The target is a YabP/YqfC family sporulation protein from Candidatus Coproplasma.

Target sequence: MKLISKIIEELGGDEAHAFTVCPGQLAHFRGVKSVSELTAEKIVLICGKKIITCEGKNLTAAEYFQGDMTVSGNITGISIE

Starting antibody Fv, with VH and VL each numbered sequentially: VH: EVQLQQSGPELVKPGASVKMSCKASGYTFYYFRTHWVKQKPGQGLEWIGYIDFYYGRTKYNEKFKGKATLTSDKSSSTAYMELSSLTSEDSAVYYCARRSTLQYWGQGTLVTVSA VL: DIVMTQSPATLSVTPGDRVSLSCRASQSVNIFVHWYRQKSHESPRLLIKYAKQLESGIPSRFSGSGSGSDFTLSINSVEPEDVGVYYCQNSYTGPITFGSGTKLEIK

The two are predicted to dock like this:
Amino acid sequence: MKLISKIIEELGGDEAHAFTVCPGQLAHFRGVKSVSELTAEKIVLICGKKIITCEGKNLTAAEYFQGDMTVSGNITGISIE
Amino acid sequence: EVQLQQSGPELVKPGASVKMSCKASGYTFYYFRTHWVKQKPGQGLEWIGYIDFYYGRTKYNEKFKGKATLTSDKSSSTAYMELSSLTSEDSAVYYCARRSTLQYWGQGTLVTVSA
Amino acid sequence: DIVMTQSPATLSVTPGDRVSLSCRASQSVNIFVHWYRQKSHESPRLLIKYAKQLESGIPSRFSGSGSGSDFTLSINSVEPEDVGVYYCQNSYTGPITFGSGTKLEIK
């Protein structure tokens, strides 16, 4: 269903710090400016002034395009700092 | 296993239009960006644009606005590209690819524009 | 648009050699550079994503390095099947852009 994607679009696109998680499959993050760590257990995303840490097993950055980052793998935690 | 099957080669005259297809099979992903890439014989790769089923968006390289039109049919998992007002500069192999890391590529559609 | 400059244009090597291919972006692209190999009459194949991350199914002799604006693809022991043209790609901002390619040949 596209509802969540439409909400993200309406909230400001690339400038919004939003994410969607499908446990056991993937997570999608918006507004990613850079990546400071990228390992199978930990991915750290810099989203403007916010730092998002994604923890899990077999993590990979499956896609990145102009601020939109997709992480796949078994995600066990997401923290925002 | 993900497969992208593109339509067959096209031999067309200058000034005509051509519409080619890229059908996906073997998976479902939340992110269905289909990118299109041009490669003239013996030359490098040029990004044309994408169409995104999930977000309902298209985006074009400015160079190809007015030349390429991207559409899709969700029920058949098929993306389409139409090239208009063809010239010899449009003679190339056109690839479709899925995801922005371009992990999955079709086999290419050869377009030859000949008088 | 971000220009991706690859060098050398052609690299002739002997099997077993270690080689390095250069890709320079006209502005910082952080880690958002990907590498492809295109064999003759084939579609390109993704080798390295996000500058350093080896794609599943790609031999470990391939590695990537760099961040910001200078990137390198390395093959630590070239095999005959590695012949082809190697492209780097920017996905950071603006339109997706590719380098002009480095042709790898066996002497």
């Amino acid at each position: 269903m596209k509802l969540i994607s439409k909400i993200i679009e309406e909230l400001g696109g690339d400038e919004a710090h939003a994410f969607t998680v499908c446990p056991g499959q993937l997570a999608h993050f918006r507004g990613v400016k850079s990546v400071s760590e990228l390992t199978a257990e930990k991915i750290v995303l810099i989203c403007g002034k916010k730092i998002i840490t994604c923890e899990g097993k077999n993590l990979t950055a499956a896609e990145y395009f102009q601020g939109d980052m997709t992480v796949s793998g078994n995600i066990t935690g997401i923290s925002i700092e | 296993e993900v497969q992208l099957q593109q339509s067959g080669p096209e031999l067309v005259k200058p000034g005509a239009s051509v519409k080619m297809s890229c059908k996906a099979s073997g998976y479902t992903f939340y992110y269905f960006r289909t990118h299109w890439v041009k490669q003239k014989p013996g030359q490098g790769l040029e990004w044309i644009g994408y169409i995104d089923f999930y977000y309902g968006r298209t985006k074009y390289n400015e160079k190809f606005k007015g030349k390429a039109t991207l559409t899709s049919d969700k029920s058949s998992s098929t993306a389409y590209m139409e090239l208009s007002s063809l010239t010899s500069e449009d003679s190339a192999v056109y690839y479709c690819a899925r995801r922005s890391t371009l992990q999955y590529w079709g086999q290419g559609t050869l377009v030859t524009v000949s008088a | 648009d971000i220009v991706m400059t690859q060098s050398p244009a052609t690299l002739s090597v002997t099997p077993g050699d270690r080689v390095s291919l250069s890709c320079r972006a006209s502005q910082s692209v952080n880690i958002f550079v990907h590498w492809y190999r295109q064999k003759s009459h084939e579609s390109p194949r993704l080798l390295i994503k996000y500058a350093k991350q080896l794609e599943s199914g790609i031999p470990s002799r391939f590695s990537g390095s760099g961040s910001g604006s200078d990137f390198t693809l390395s093959i630590n022991s070239v095999e005959p099947e590695d012949v082809g043209v190697y492209y780097c790609q920017n996905s950071y901002t603006g339109p997706i852009t590719f380098g002009s390619g480095t042709k790898l040949e066996i002497k």

All structures and binding effects here are model predictions, so experiments might show something different.

What does VL Tyr92→Trp do to the starting design? It is predicted to weaken binding. The change enlarges an aromatic side chain in CDR-L3, but neither version settles reliably on the target, so contacts cannot explain the loss.

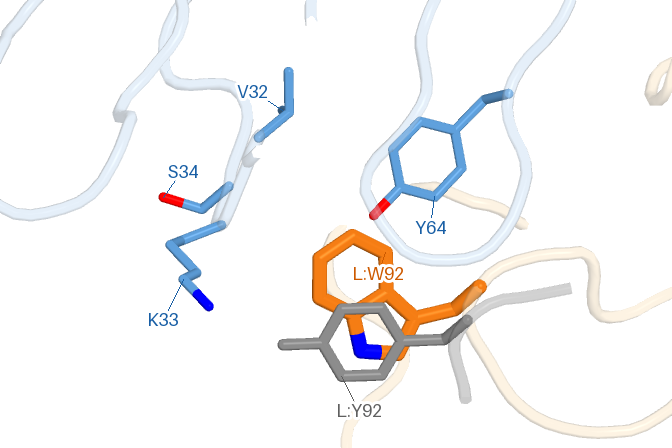
VL Tyr92→Trp, with the old side chain in gray, the new in orange, and target Val32, Lys33, Ser34 and Tyr64 in blue. These views use one predicted model apiece and draw its polar contacts as dashes; some don't hold up in repeat predictions, and the text doesn't count them.

How does VH Phe53→Arg + VH Ser100→Val fare? The pair is predicted to bind worse than the start. CDR-H2 gains a charge and CDR-H3 a branched side chain, but without a dependable pose neither can be singled out.

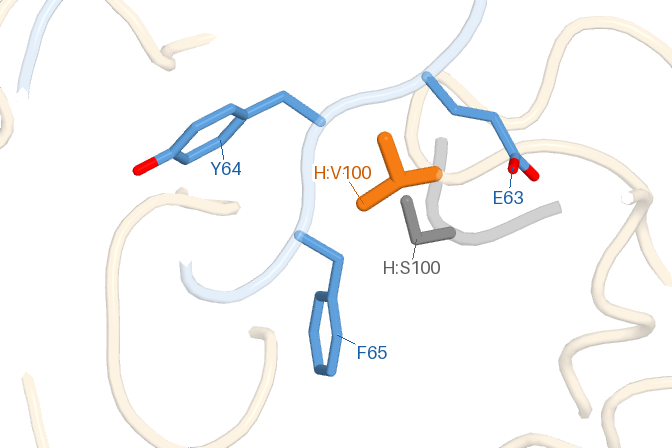
VH Ser100→Val beside target Glu63, Tyr64 and Phe65.

What about VH Ser100→Ala + VL Tyr50→Asp? Predicted binding stays about the same. Removing a hydroxyl in CDR-H3 and putting an acid in CDR-L2 leaves the binder's placement unresolved.

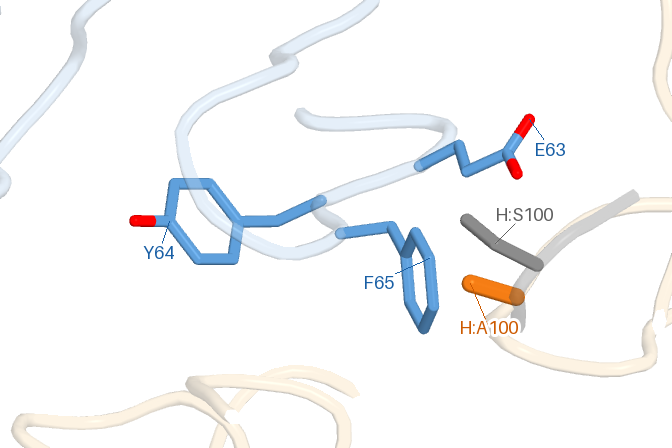
VH Ser100→Ala beside target Glu63, Tyr64 and Phe65.

What follows from VH Tyr54→Ala + VH Gly56→Arg? The model sees little difference in binding. Neither new CDR-H2 residue holds a consistent contact with the target.

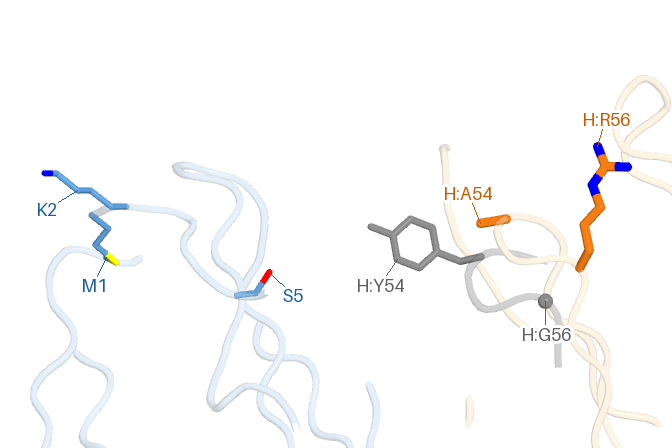
VH Tyr54→Ala + VH Gly56→Arg with target Met1, Lys2 and Ser5.

How does VH Tyr30→Met compare? It is predicted to bind about as well, and the CDR-H1 methionine finds no lasting partner. The start remains the current lead.

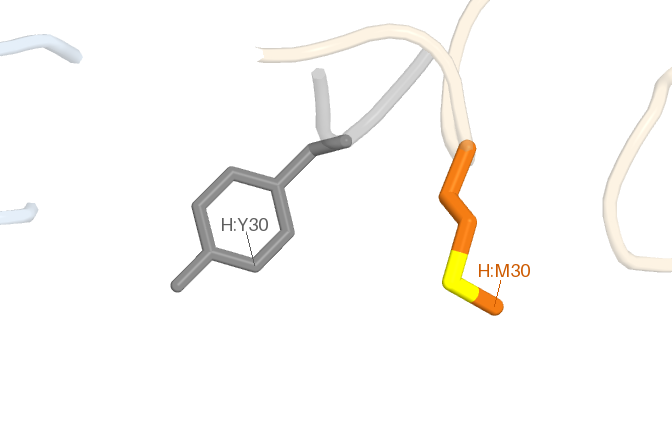
VH Tyr30→Met, with the old binder overlaid on the new pose and no target residue close enough to draw.

What happens with VH Ser100→Gly + VL Ser91→Asn? This pair is predicted to strengthen binding and becomes the current lead. A defined pose now appears. In CDR-H3, the VH Gly100 backbone hydrogen-bonds to target Glu63. In CDR-L3, VL Asn91 hydrogen-bonds to the backbone of target Tyr64 and shares a backbone-to-backbone bond with target Gln66. Glycine may let its loop approach closely while asparagine's amide reaches farther than serine's hydroxyl, but this round cannot divide the credit.

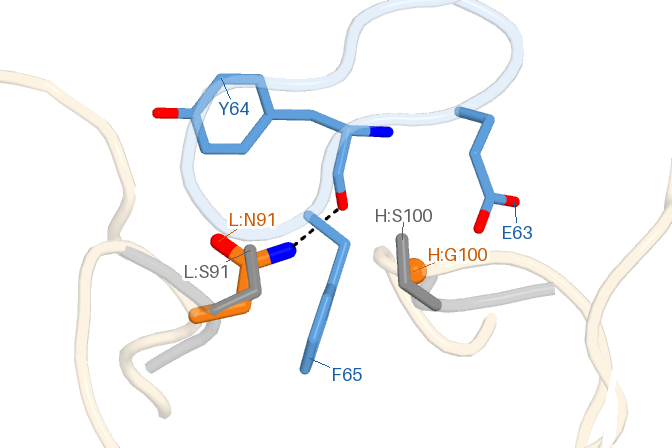
VH Ser100→Gly + VL Ser91→Asn with target Glu63, Tyr64 and Phe65.

What does VH Phe32→Tyr + VL Gln53→Leu do to the current lead? Predicted binding hardly moves, and neither change is kept. VH position 32 loses its contact with target Leu26, while VL Leu53 rests against target Leu38 as glutamine does. A new contact between VL Tyr92 and target Lys33 may offset the loss.

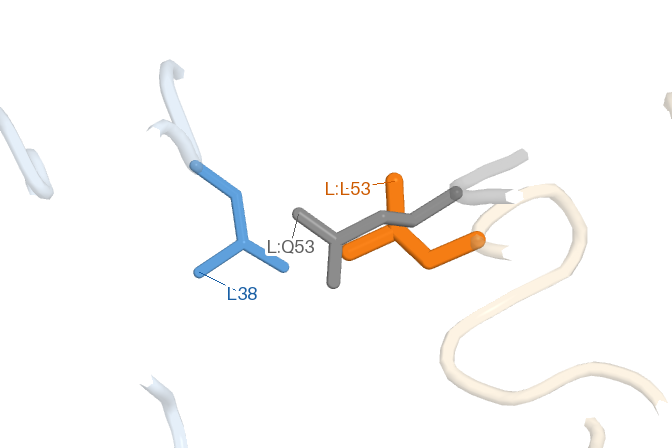
VL Gln53→Leu beside target Leu38.

How does the framework change VL Lys49→Gln turn out? It is predicted to leave binding much the same and is set aside. Lysine only grazes target Thr60 and glutamine makes no stable contact, so little seems to be at stake.

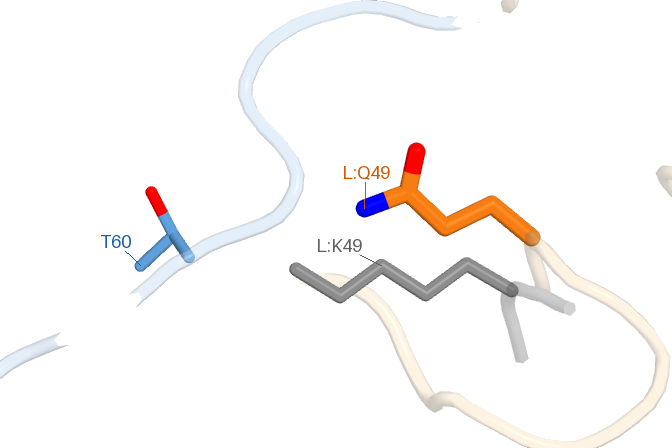
VL Lys49→Gln near target Thr60.

What is the effect of VL Phe32→Leu? The variant is predicted to bind worse. This CDR-L1 phenylalanine lies against target Ser34, Val35 and Tyr64, and with leucine the pose becomes uncertain. A shorter, branched side chain may be unable to span that patch.

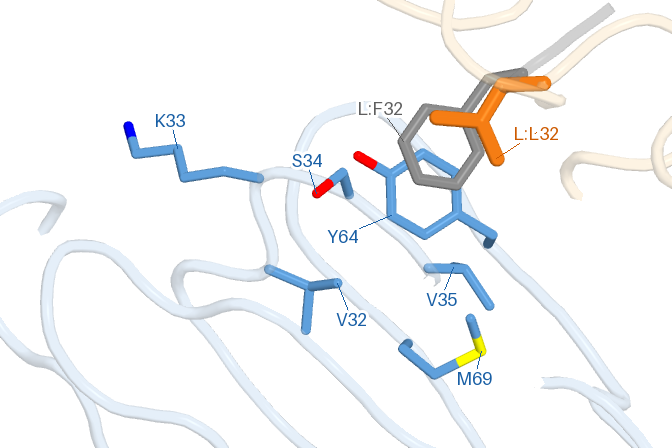
VL Phe32→Leu among target residues including Ser34, Val35 and Tyr64.

And VH Gly100→Tyr + VL Phe32→Trp? Together they are predicted to weaken binding greatly. No reliable pose remains once both the glycine bonded to target Glu63 and the ring against target Ser34, Val35 and Tyr64 give way to bulkier residues. Crowding is plausible at either site.

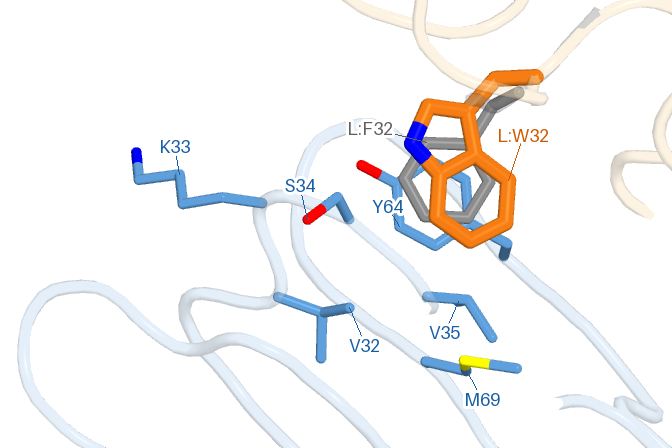
VL Phe32→Trp among target residues including Ser34, Val35 and Tyr64.

Where does VL Phe32→Met land? Predicted binding is about level with the current lead, which keeps phenylalanine. Methionine retains the contacts with target Val35 and Tyr64 but not Ser34, and VL Asn30 gains a hydrogen bond to the target Val35 backbone. Read alongside leucine, this suggests that hydrophobic reach and shape matter more here than aromaticity.

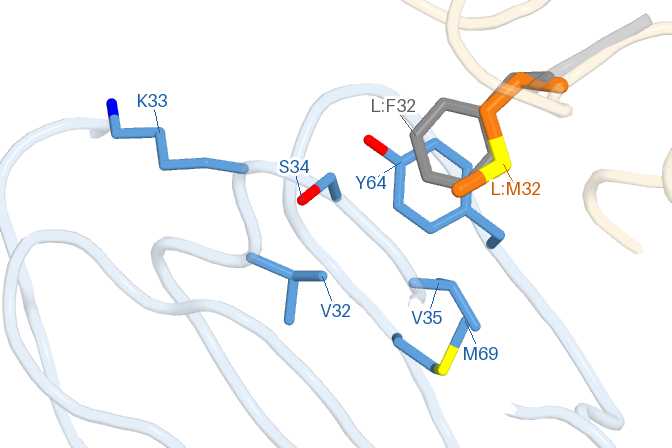
VL Phe32→Met among target residues including Ser34, Val35 and Tyr64.

What comes of VH Tyr54→Trp + VL Asn30→His? The pair is predicted to bind about equally well and is not adopted. Where tyrosine only brushes target Met1 and Lys2, tryptophan lies against target Thr20, Cys22, Leu26 and His28. Histidine, however, loses asparagine's contact with target Ser34. The effects may cancel, or the added surface may contribute little.

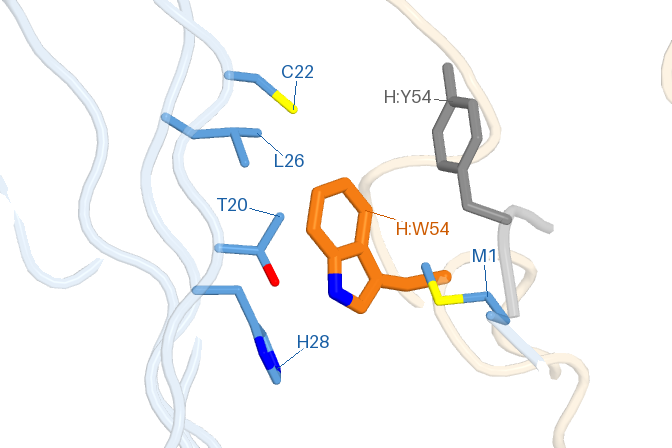
VH Tyr54→Trp with target Met1, Thr20, Cys22, Leu26 and His28, the old binder overlaid on the new pose.

How does the design respond to VH Tyr55→Phe + VL Tyr50→Lys? It is predicted to bind far worse, and its pose is no longer dependable. In the current lead, VH Tyr55 touches target Ser5, while VL Tyr50 sits against target Leu38, Ala61 and Tyr64 and hydrogen-bonds to the Ala61 backbone. Burying a charge on that largely nonpolar patch may be costly, though the lost VH hydroxyl could also matter.

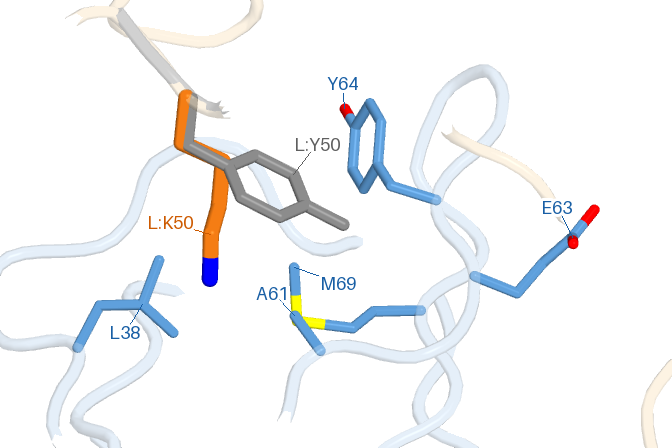
VL Tyr50→Lys overlaid on the earlier pose, with target Leu38, Ala61, Glu63, Tyr64 and Met69.

What about VH Tyr54→Phe + VH Lys59→Arg? Predicted binding is essentially unchanged, so the current lead stands. Phenylalanine meets target Ser5 instead of skimming Met1 and Lys2, and arginine preserves lysine's hydrogen bond to target Gln66. Elsewhere, VL Asn30 gains a bond to the target Val35 backbone while VL Phe32 loses touch with target Ser34.

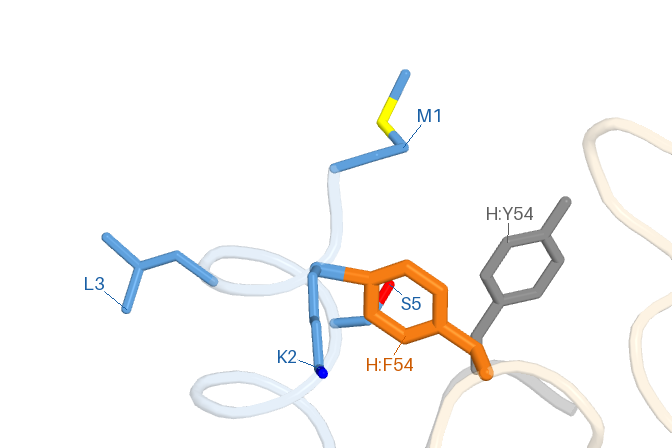
VH Tyr54→Phe with target Met1, Lys2, Leu3 and Ser5, the old binder overlaid on the new pose.

What does VH Tyr30→Phe do? It is predicted to strengthen binding and is carried forward. The ring keeps its contact with target Leu26 and adds target Met1, so shedding the hydroxyl may suit these nonpolar neighbors. Methionine's neutral result at this position comes from a background without a settled pose, which limits the comparison.

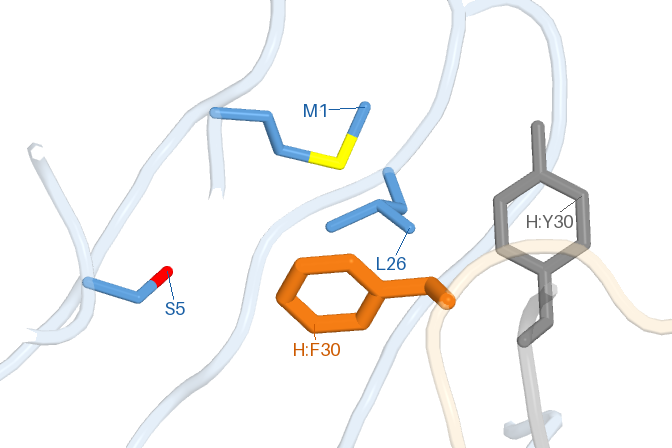
VH Tyr30→Phe with target Met1, Ser5 and Leu26, the old binder overlaid on the new pose.

How does VL Tyr50→Met fare? The variant is predicted to bind better and becomes the current lead. It gives up tyrosine's contact with target Leu38 and its hydrogen bonds to the target Ala61 and Tyr64 backbones, and lies against Ala61, Glu63 and Tyr64. Across the interface, VH Arg99 trades a bond to the target Ala62 backbone for a salt bridge with target Glu63, which also gains backbone and side-chain hydrogen bonds from VH Thr101. A slimmer, flexible, uncharged residue may let CDR-H3 close around that glutamate.

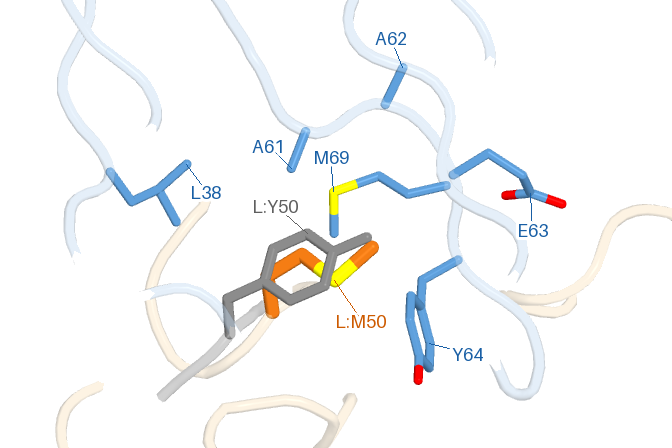
VL Tyr50→Met among target residues including Leu38, Ala61, Glu63 and Tyr64.

What results from VH Arg33→Tyr + VL Ile31→Phe? The model predicts stronger binding, and both changes are kept. VH Tyr33 stays against target Phe65 and replaces arginine's salt bridge to target Asp68 with a hydrogen bond. VL Phe31 keeps isoleucine's contact with target Val35 and also reaches Leu38. VH Tyr55 gains a hydrogen bond to target Arg30, whereas VL Met50 loses contact with target Glu63 and Tyr64, and VL Asn91 loses its backbone bond with target Gln66. Broader nonpolar coverage may outweigh these losses, but neither change is tested alone.

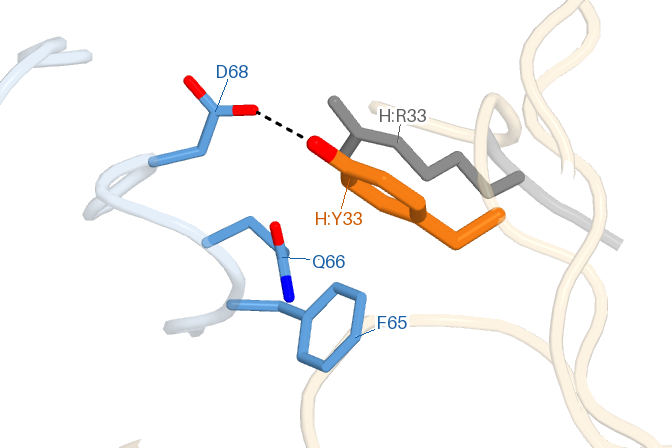
VH Arg33→Tyr with target Phe65, Gln66 and Asp68.

The best design overall carries VH Tyr30→Phe + VH Arg33→Tyr + VH Ser100→Gly + VL Ile31→Phe + VL Tyr50→Met + VL Ser91→Asn. It is predicted to bind far better than the start, with moderate confidence in the modelled interface.

Final sequence: VH: EVQLQQSGPELVKPGASVKMSCKASGYTFFYFYTHWVKQKPGQGLEWIGYIDFYYGRTKYNEKFKGKATLTSDKSSSTAYMELSSLTSEDSAVYYCARRGTLQYWGQGTLVTVSA VL: DIVMTQSPATLSVTPGDRVSLSCRASQSVNFFVHWYRQKSHESPRLLIKMAKQLESGIPSRFSGSGSGSDFTLSINSVEPEDVGVYYCQNNYTGPITFGSGTKLEIK

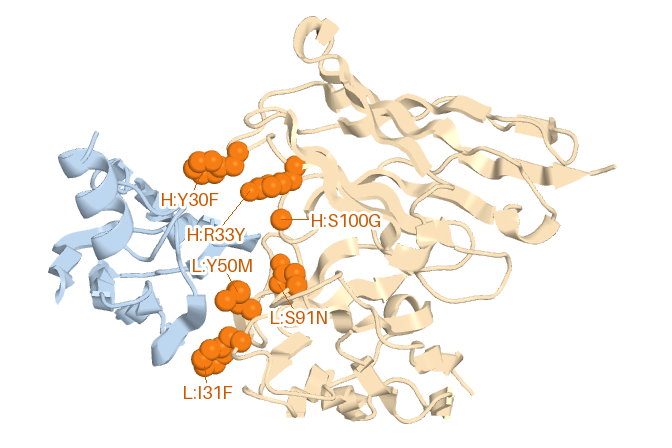
The final complex, with the target in pale blue, the binder in pale orange and side chains that differ from the start as orange spheres.

The predictions favor a binder centered on target Glu63, Tyr64 and Phe65. Glu63 is met by a positive charge at VH Arg99 and an accessible backbone at VH Gly100, with VH Thr101 alongside. The Tyr64 backbone takes a hydrogen bond from VL Asn91. Phe65 is surrounded mostly by rings and nonpolar groups, including VH Tyr33, His35 and Tyr50 and VL Ile96, while VH Tyr33 and Tyr55 supply hydrogen bonds to target Asp68 and Arg30, respectively.

Next to this center, target Val35, Leu38, Ala61 and Tyr64 appear to want well-fitted hydrophobic partners: phenylalanine at VL 31, phenylalanine or methionine at VL 32, and methionine at VL 50. Phenylalanine is also favored at VH 30, although it is not among the final design's main contacts. The predictions argue against leucine at VL 32 and, in the starting background, tryptophan at VL 92. With less certainty, because the evidence comes from paired changes, they also discourage bulk at VH 100 and lysine at VL 50.